Designing a minibinder against CheX

A phenylalanine flanked by methionines marks this site on the chemotaxis protein CheX from Metabacillus. Every structure and outcome here is a model prediction, and experiments might show otherwise.

Target sequence: MSATDLKIVTTIQEAMMNSIKQIIPLQTVKVDSKTGSKEITLNFAVLVGLTGEIKGKILYKGEVSLFSSVGNIMFGMEIEGDMLKSFAGELGNMISGGFCTNVSANGMTVDITSPTILDGNSTISGFKEAVELDVLFQNNETLNIAVMID

Starting binder, 85 residues: NKAMDTLKYWLELLEKKKGSPESLLNQAKNLKKFVEDMYDAIIENAKKQGITEEETKEFLKELFKKIDKYIEELEKKREEEKRRQ

That phenylalanine is target Phe75. The binder meets the site with its first two helices and their connecting loop. Every replacement is in the binder, and each variant is compared with the parent, the best design so far.

1. Q: What's the likely effect of p.Thr6Ala, p.Lys17Pro, p.Asn30Ser and p.Ile42Ser? Thr6 in helix 1 touches target Met74 and Phe75, and loop residue Lys17 touches Asn93, Met94 and Gly97. In helix 2, Asn30 hydrogen-bonds to target Ser114 and Ile42 grazes Met77.

A: Likely a loss in binding. Ser30 bonds to target Glu90 instead, Ala6 keeps only Phe75, and Pro17 only Gly97. Giving up backbone hydrogen bonds to target Met74 and Asn93 may contribute.

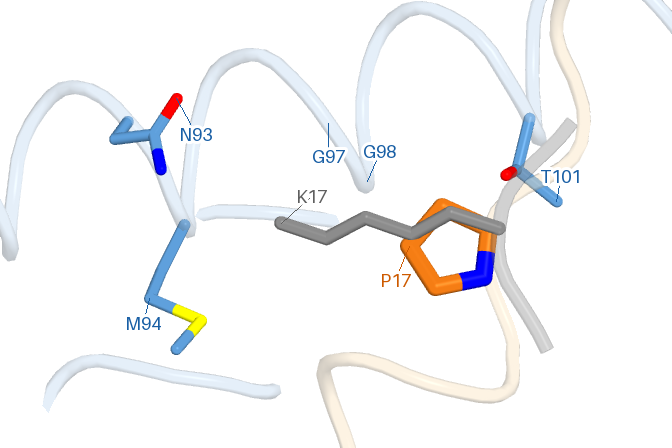
Binder p.Lys17Pro near target Asn93, Met94 and Gly97, with the old side chain gray, the new one orange and target residues blue. Dashes in these pictures mark polar contacts in a single prediction; some don't hold up in repeat predictions, and the text doesn't count them.

2. Q: Evaluate p.Lys2Arg, p.Leu7Ile, p.Phe34Ala and p.Ala41Ile: better binder, worse binder, or equivalent? Lys2 and Leu7 in helix 1 touch target Phe75. In helix 2, Phe34 covers target Phe75, Ser86, Phe87 and Glu90, while Ala41 meets Met77 and Met83.

A: A much worse binder, by prediction. Arg2 and Ile41 add contacts, but Ala34 reaches only target Glu90. Removing a ring from between two target phenylalanines probably leaves a costly hollow.

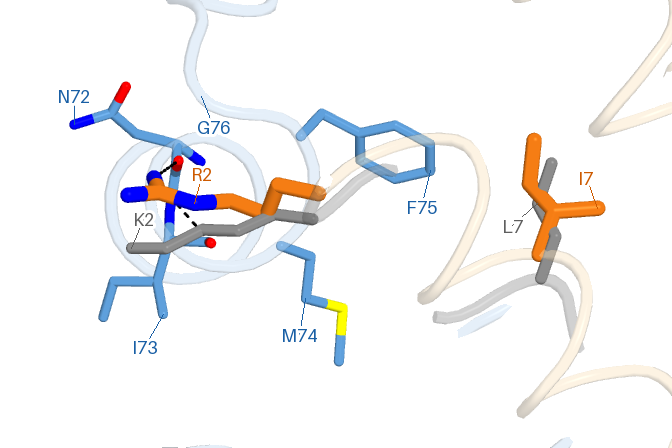
Binder p.Lys2Arg and p.Leu7Ile beside target Asn72 through Gly76.

3. Q: Would p.Ala3Gln, p.Leu7Glu, p.Gly19Leu and p.Gln27Arg be a step backward? Ala3 and Leu7 rest on target Phe75, Gly19 in the loop skims Asp111, and Gln27 in helix 2 touches Asn93 and Ile112.

A: Yes, predicted binding worsens sharply. The complex cannot be modelled reliably, so contacts explain nothing. One suspect is Glu7, which puts a charge where leucine covered an aromatic ring.

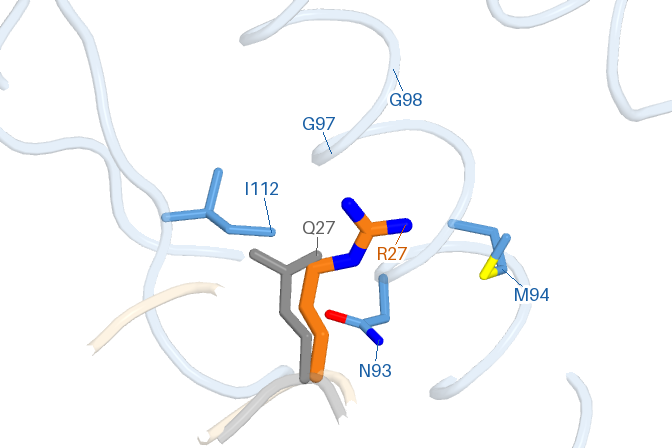
Binder p.Gln27Arg, overlaid on the parent's pose, near target Asn93 and Ile112.

4. Q: What's the likely effect of p.Gly19Tyr, p.Gln27His, p.Leu31Lys and p.Ala41Lys? Gly19 lies near target Asp111, Gln27 against Asn93 and Ile112, Leu31 against Glu90, and Ala41 against Met77 and Met83.

A: Likely a large loss in binding. Tyr19 and His27 gain hydrogen bonds, and Lys31 forms a salt bridge with target Glu90, yet binder Tyr9, Trp10 and Lys18 each lose contact. Lysines in formerly nonpolar positions may cost more than these bonds repay.

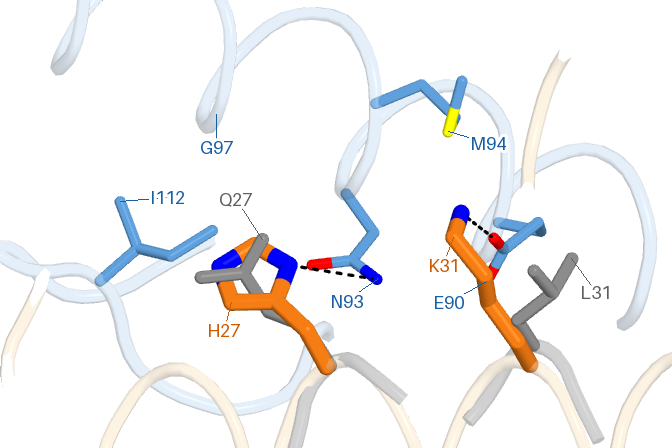
Binder p.Gln27His and p.Leu31Lys near target Glu90, Asn93 and Ile112.

5. Q: Is the binder better, worse or equivalent with p.Ala3Leu, p.Lys17Ile, p.Phe34Asn and p.Asn45Pro? Ala3 and Phe34 share target Phe75, Lys17 bonds to the Asn93 backbone, and Asn45 touches Met77.

A: Much worse, as modelled. Asn34 bonds to target Glu90 but leaves both phenylalanines, and Ile17 hardly reaches the target. Losing the ring at 34 is again suspect, though Pro45 could also distort helix 2.

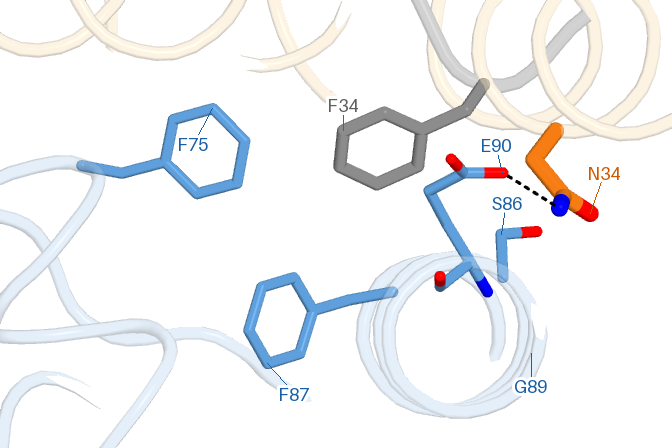
Binder p.Phe34Asn facing target Phe75, Phe87 and Glu90.

6. Q: Would p.Lys17Gln and p.Asn30Tyr be a step backward? Lys17 touches target Asn93, Met94 and Gly97, and Asn30 bonds to Ser114.

A: No, a predicted step forward, and this becomes the parent. Gln17 bonds to the target's Met94 backbone, while Tyr30 spreads over Gly89, Glu90 and Pro115. Glycine's lack of a side chain plausibly leaves room for a flat ring, although either replacement could carry the gain.

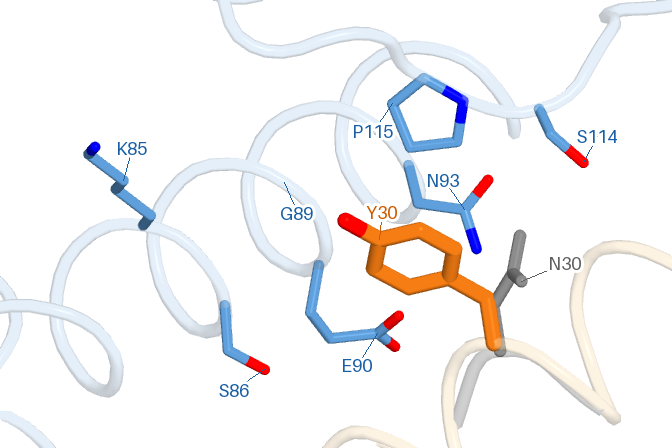
Binder p.Asn30Tyr near target Gly89, Glu90, Ser114 and Pro115.

7. Q: What's the likely effect of p.Gln27Met and p.Phe34Met? Gln27 touches target Asn93 and Ile112, and Phe34 lies against Phe75, Ser86, Phe87 and Glu90.

A: Likely no real change in binding, so the parent stays. Both methionines keep these neighbors. Position 34 appears to need nonpolar bulk, which methionine supplies and alanine and asparagine do not.

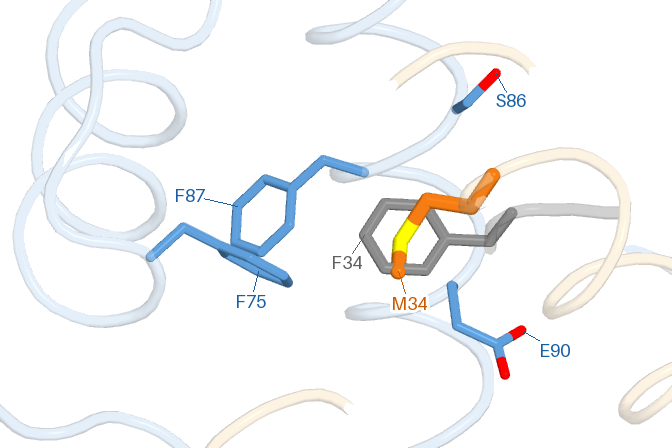
Binder p.Phe34Met against target Phe75, Ser86, Phe87 and Glu90.

8. Q: Do p.Ser20Leu and p.Ser23Asp make a better, worse or equivalent binder? Ser20 in the loop hydrogen-bonds to target Asp111, while Ser23 in helix 2 touches Asp111 and bonds to the Ile112 backbone.

A: A worse binder, by prediction. Both side-chain hydrogen bonds disappear, and Asp23 sits close to target Asp111, where the like charges probably repel.

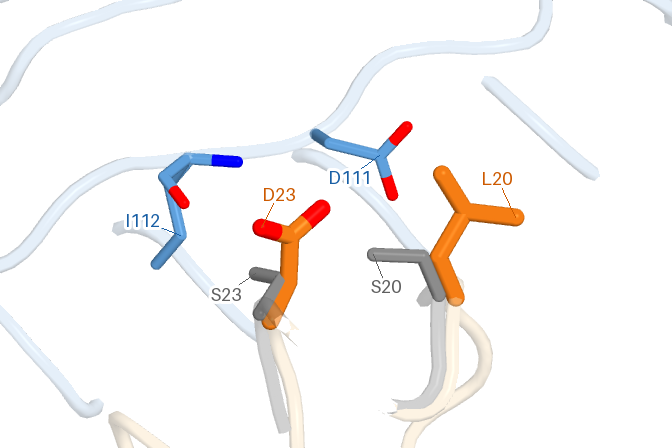
Binder p.Ser23Asp and p.Ser20Leu beside target Asp111 and Ile112.

9. Q: Would p.Ala3Leu, p.Ser20His, p.Tyr30Trp and p.Phe34Tyr set the binder back? Ala3 and Phe34 touch target Phe75, Ser20 bonds to Asp111, and Tyr30 covers Gly89, Glu90 and Pro115.

A: Yes, predicted binding falls steeply. No trustworthy placement emerges, leaving the cause open. Every side chain grows, so crowding is possible.

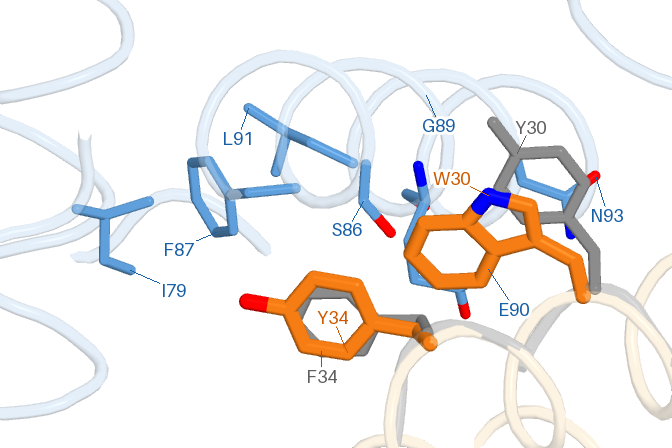
Binder p.Tyr30Trp and p.Phe34Tyr, overlaid on the parent's pose, near target Phe87, Gly89 and Glu90.

10. Q: What's the likely effect of p.Gln27Arg, p.Met38Ile, p.Ile42Val and p.Glu58Lys? Gln27 touches target Asn93 and Ile112. Along helix 2, Met38 meets target Met77, Ile79 and Met83, and Ile42 grazes Met77. Glu58 in helix 3 has no lasting target contact.

A: Likely a gain in binding, and all four pass into the new parent. Arg27 forms a salt bridge with target Asp111, Ile38 reaches Phe75, and Val42 settles against Met77. Lys58 stays off the interface. Charge pairing and closer packing may both help. Arg27 also appears in variant 3, so companion replacements matter.

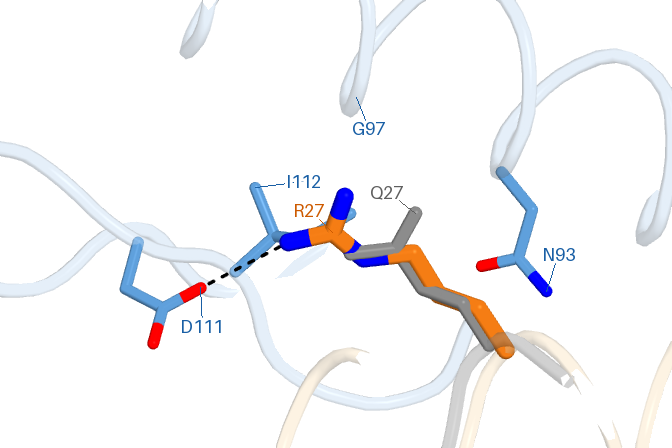
Binder p.Gln27Arg near target Asp111 and Ile112.

11. Q: Evaluate p.Gly19Arg, p.Tyr30Leu, p.Ile38Val and p.Ala41Ser: better, worse, or equivalent? Gly19 skims target Asp111, Tyr30 covers Gly89, Glu90 and Pro115, and Ile38 and Ala41 share Met77 and Met83.

A: A far worse binder is predicted. Arg19 gains hydrogen bonds and a salt bridge to target Asp111, but Leu30 leaves Gly89 and Glu90, and Val38 keeps only Met83. Thinner packing may be responsible, or the loop may need its flexible glycine.

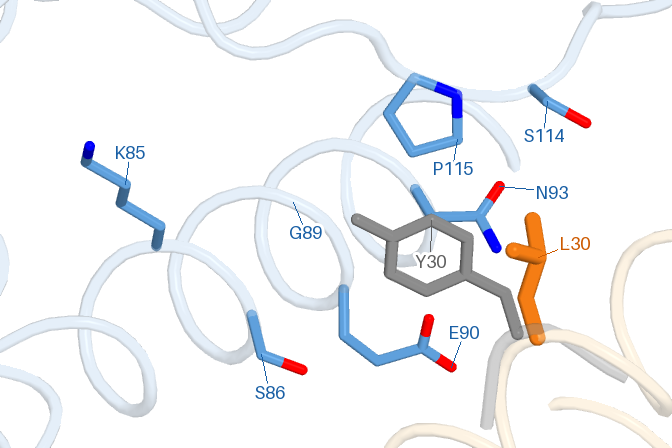
Binder p.Tyr30Leu near target Gly89, Glu90, Ser114 and Pro115.

12. Q: Would p.Ala3Tyr, p.Ser23Leu, p.Ala41Val and p.Val42Ile be a step backward? Ala3 makes a backbone hydrogen bond with target Phe75, Ser23 bonds to Asp111 and Ile112, and Ala41 and Val42 touch Met77.

A: Yes, modelled binding worsens greatly. Tyr3 and Leu23 still touch the target but lose those bonds, while Val41 and Ile42 keep their neighbors. Leucine probably covers the charged target Asp111 without satisfying it.

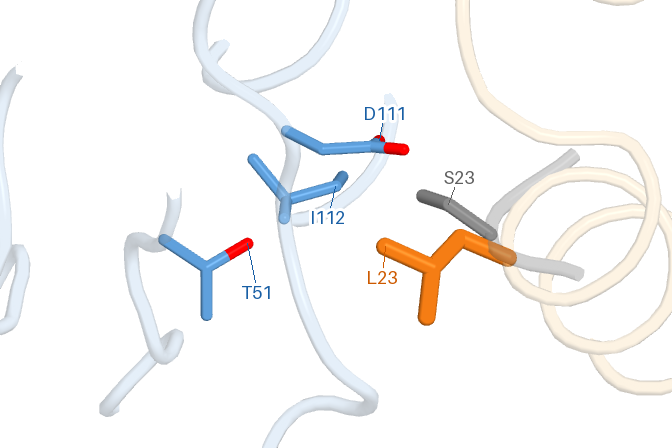
Binder p.Ser23Leu beside target Asp111 and Ile112.

13. Q: What's the likely effect of p.Tyr30Phe and p.Ala41Pro? Tyr30 lies over target Gly89, Glu90 and Pro115, and Ala41 against Met77 and Met83.

A: Likely no real change in binding. Both positions keep their contacts, suggesting that the tyrosine hydroxyl is dispensable and that compact proline fits at 41.

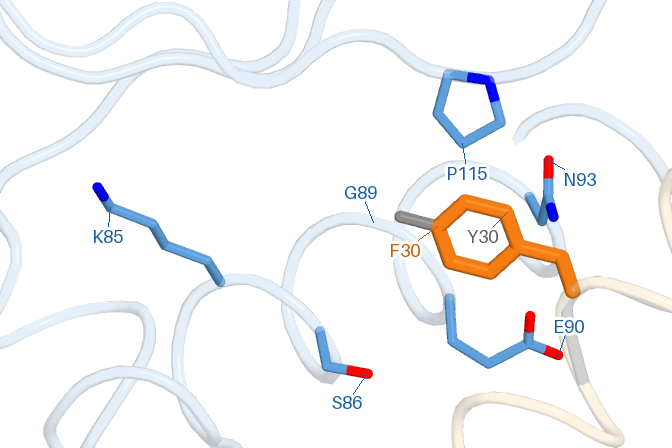
Binder p.Tyr30Phe over target Gly89, Glu90 and Pro115.

14. Q: With p.Trp10Phe and p.Tyr30Phe, is the binder better, worse, or equivalent? Trp10 in helix 1 sits among target Met74, Phe75, Phe87, Glu90, Leu91 and Met94. Tyr30 covers target Gly89, Glu90 and Pro115.

A: Equivalent, by prediction. Phe30 keeps its contacts, and Phe10 loses target Phe87 and Leu91, while binder Leu13 picks up target Ile23. A smaller ring apparently fills enough of this nonpolar pocket.

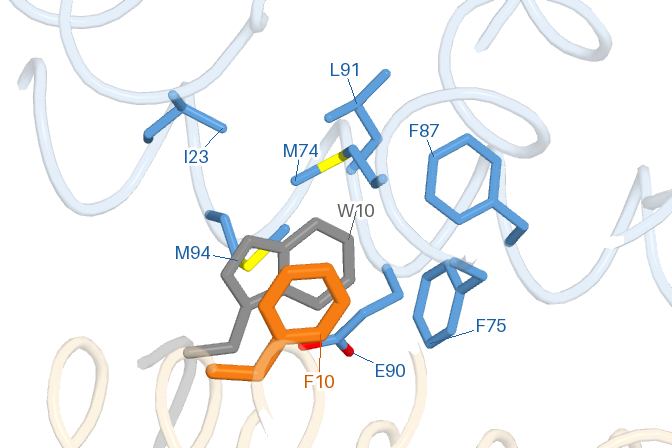
Binder p.Trp10Phe among target Met74, Phe75, Phe87, Leu91 and Met94.

15. Q: Would p.Leu7Ile, p.Ser20Leu, p.Ser23Gly and p.Tyr30Thr be a step backward? Leu7 touches target Phe75, both serines bond to Asp111, and Tyr30 covers Gly89, Glu90 and Pro115.

A: Yes, predicted binding worsens. Ile7 keeps target Phe75 and Thr30 shifts to Asn93 and Pro115. Neither Leu20 nor Gly23 offers a hydroxyl to target Asp111, a plausible source of the loss.

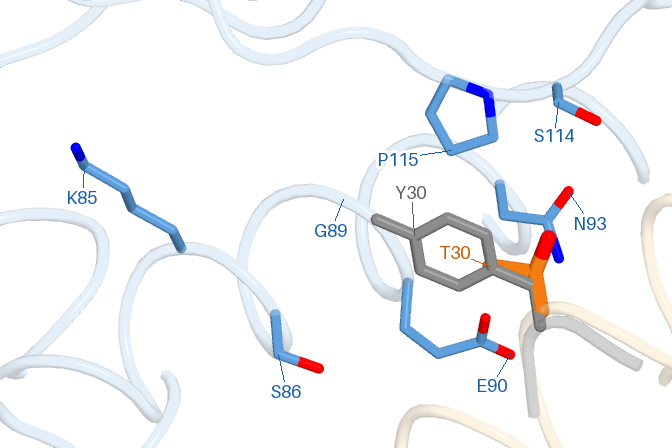
Binder p.Tyr30Thr near target Gly89, Glu90, Asn93 and Pro115.

16. Q: What's the likely effect of p.Tyr9Lys, p.Gln17Glu, p.Ser20Asp and p.Glu81Ile? Tyr9 in helix 1 bonds to the backbone of target Gln22, Gln17 to that of Met94, and Ser20 to Asp111. Glu81 in helix 3 is off the interface.

A: Likely little change in binding. Those side-chain bonds vanish, as does binder Ser23's bond to target Asp111, though Asp20 keeps its backbone bond and Arg27 adds one to target Asn93. Exposed hydrogen bonds may be worth little individually, since water can replace them.

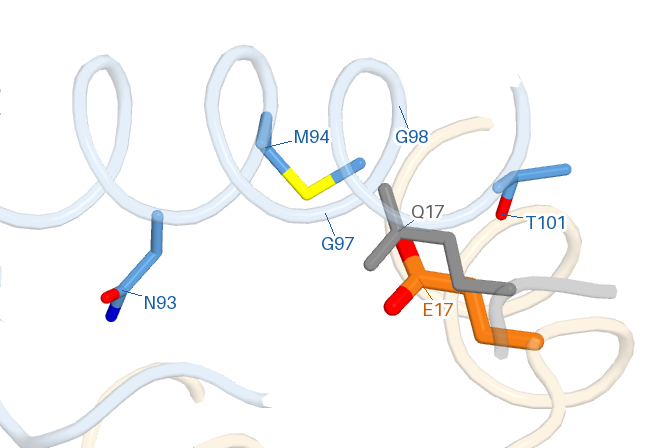
Binder p.Gln17Glu near target Met94 and Gly97.

17. Q: Evaluate p.Lys2Arg and p.Tyr9Lys: better binder, worse binder, or equivalent? Lys2 touches target Phe75 and Gly76, and Tyr9 bonds to Gln22.

A: Equivalent, as computed. Arg2 adds a bond to the target's Ile73 backbone, while Lys9 only brushes Gln22. Both positions seem tolerant, making Arg2 an unlikely cause of the loss in variant 2.

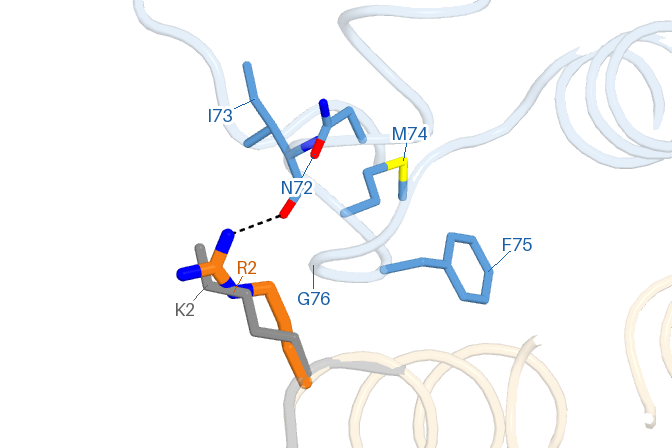
Binder p.Lys2Arg beside target Ile73 through Gly76.

18. Q: Would p.Ala3Ile, p.Trp10Phe, p.Tyr30Thr and p.Val42Ile be a step backward? Ala3 and Trp10 share target Phe75, Tyr30 covers Gly89, Glu90 and Pro115, and Val42 touches Met77.

A: No, predicted binding more or less stands still. Thr30 and Ile42 make only glancing contact, but Ile3 reaches target Met77 and Phe10 keeps most of the pocket. Added packing along helix 1 may compensate; a ring at 30 is apparently not essential.

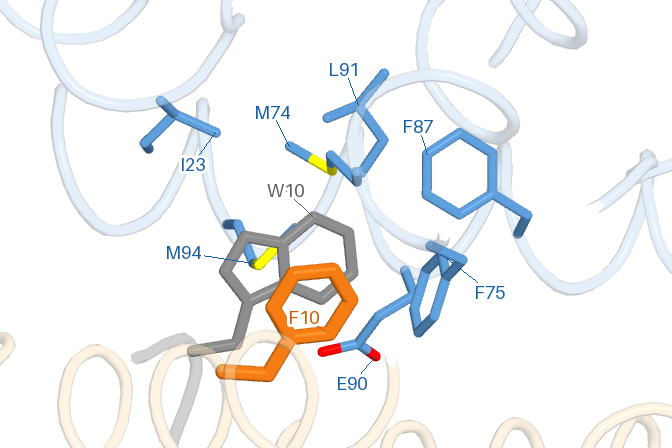
Binder p.Trp10Phe among target Met74, Phe75, Phe87 and Met94.

19. Q: What's the likely effect of p.Lys16Arg, p.Ser20Thr, p.Arg27Pro and p.Tyr30Glu? Lys16 in helix 1 grazes target Thr101, Ser20 and Arg27 engage Asp111, and Tyr30 covers Gly89, Glu90 and Pro115.

A: Likely a large loss in binding. Pro27 gives up the salt bridge and may disrupt helix 2. Glu30 bonds to target Asn93 and Ser114 but lies near Glu90, probably repelling it.

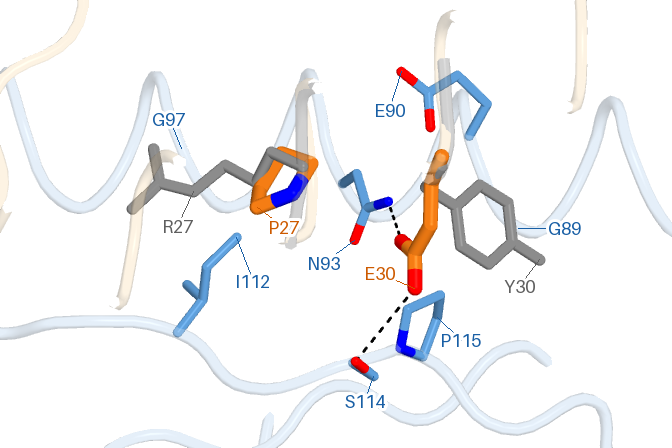
Binder p.Tyr30Glu and p.Arg27Pro near target Glu90, Asn93, Ile112 and Ser114.

The best design is variant 10, which carries p.Lys17Gln, p.Gln27Arg, p.Asn30Tyr, p.Met38Ile, p.Ile42Val and p.Glu58Lys. It is predicted to bind far better than the start, with a confidently modelled interface.

Final binder: NKAMDTLKYWLELLEKQKGSPESLLNRAKYLKKFVEDIYDAVIENAKKQGITEEETKKFLKELFKKIDKYIEELEKKREEEKRRQ

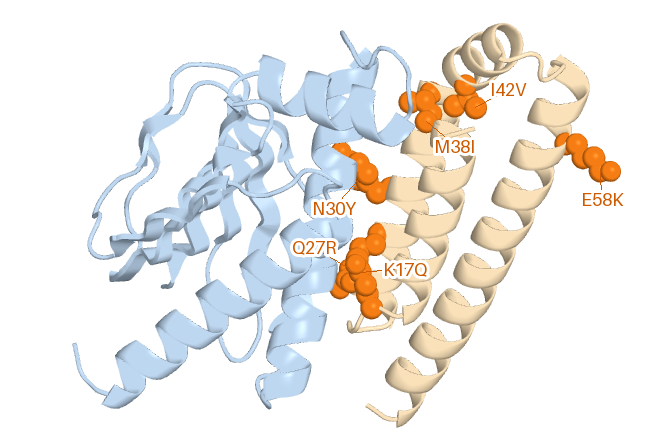
The whole final complex, with the target pale blue, the binder pale orange and side chains that differ from the start as orange spheres.

The predictions favor nonpolar cover for the target patch around Phe75: an aromatic ring at binder position 10, phenylalanine or methionine at 34, and leucine at 7. Beside target Met77 and Met83, they favor isoleucine at binder 38 and a compact residue at 41. Tyrosine or phenylalanine at binder 30 suits target Gly89 and Pro115, while target Asp111 is well served by binder Ser23 and Arg27. Binder positions 2 and 9 allow more freedom.

Although most replacements are judged only in combination, the predictions argue against shrinking binder Phe34, replacing Ser23, enlarging Gly19, or placing acids at 23 and 30 opposite target Asp111 and Glu90. They also disfavor trading nonpolar packing for extra polar bonds.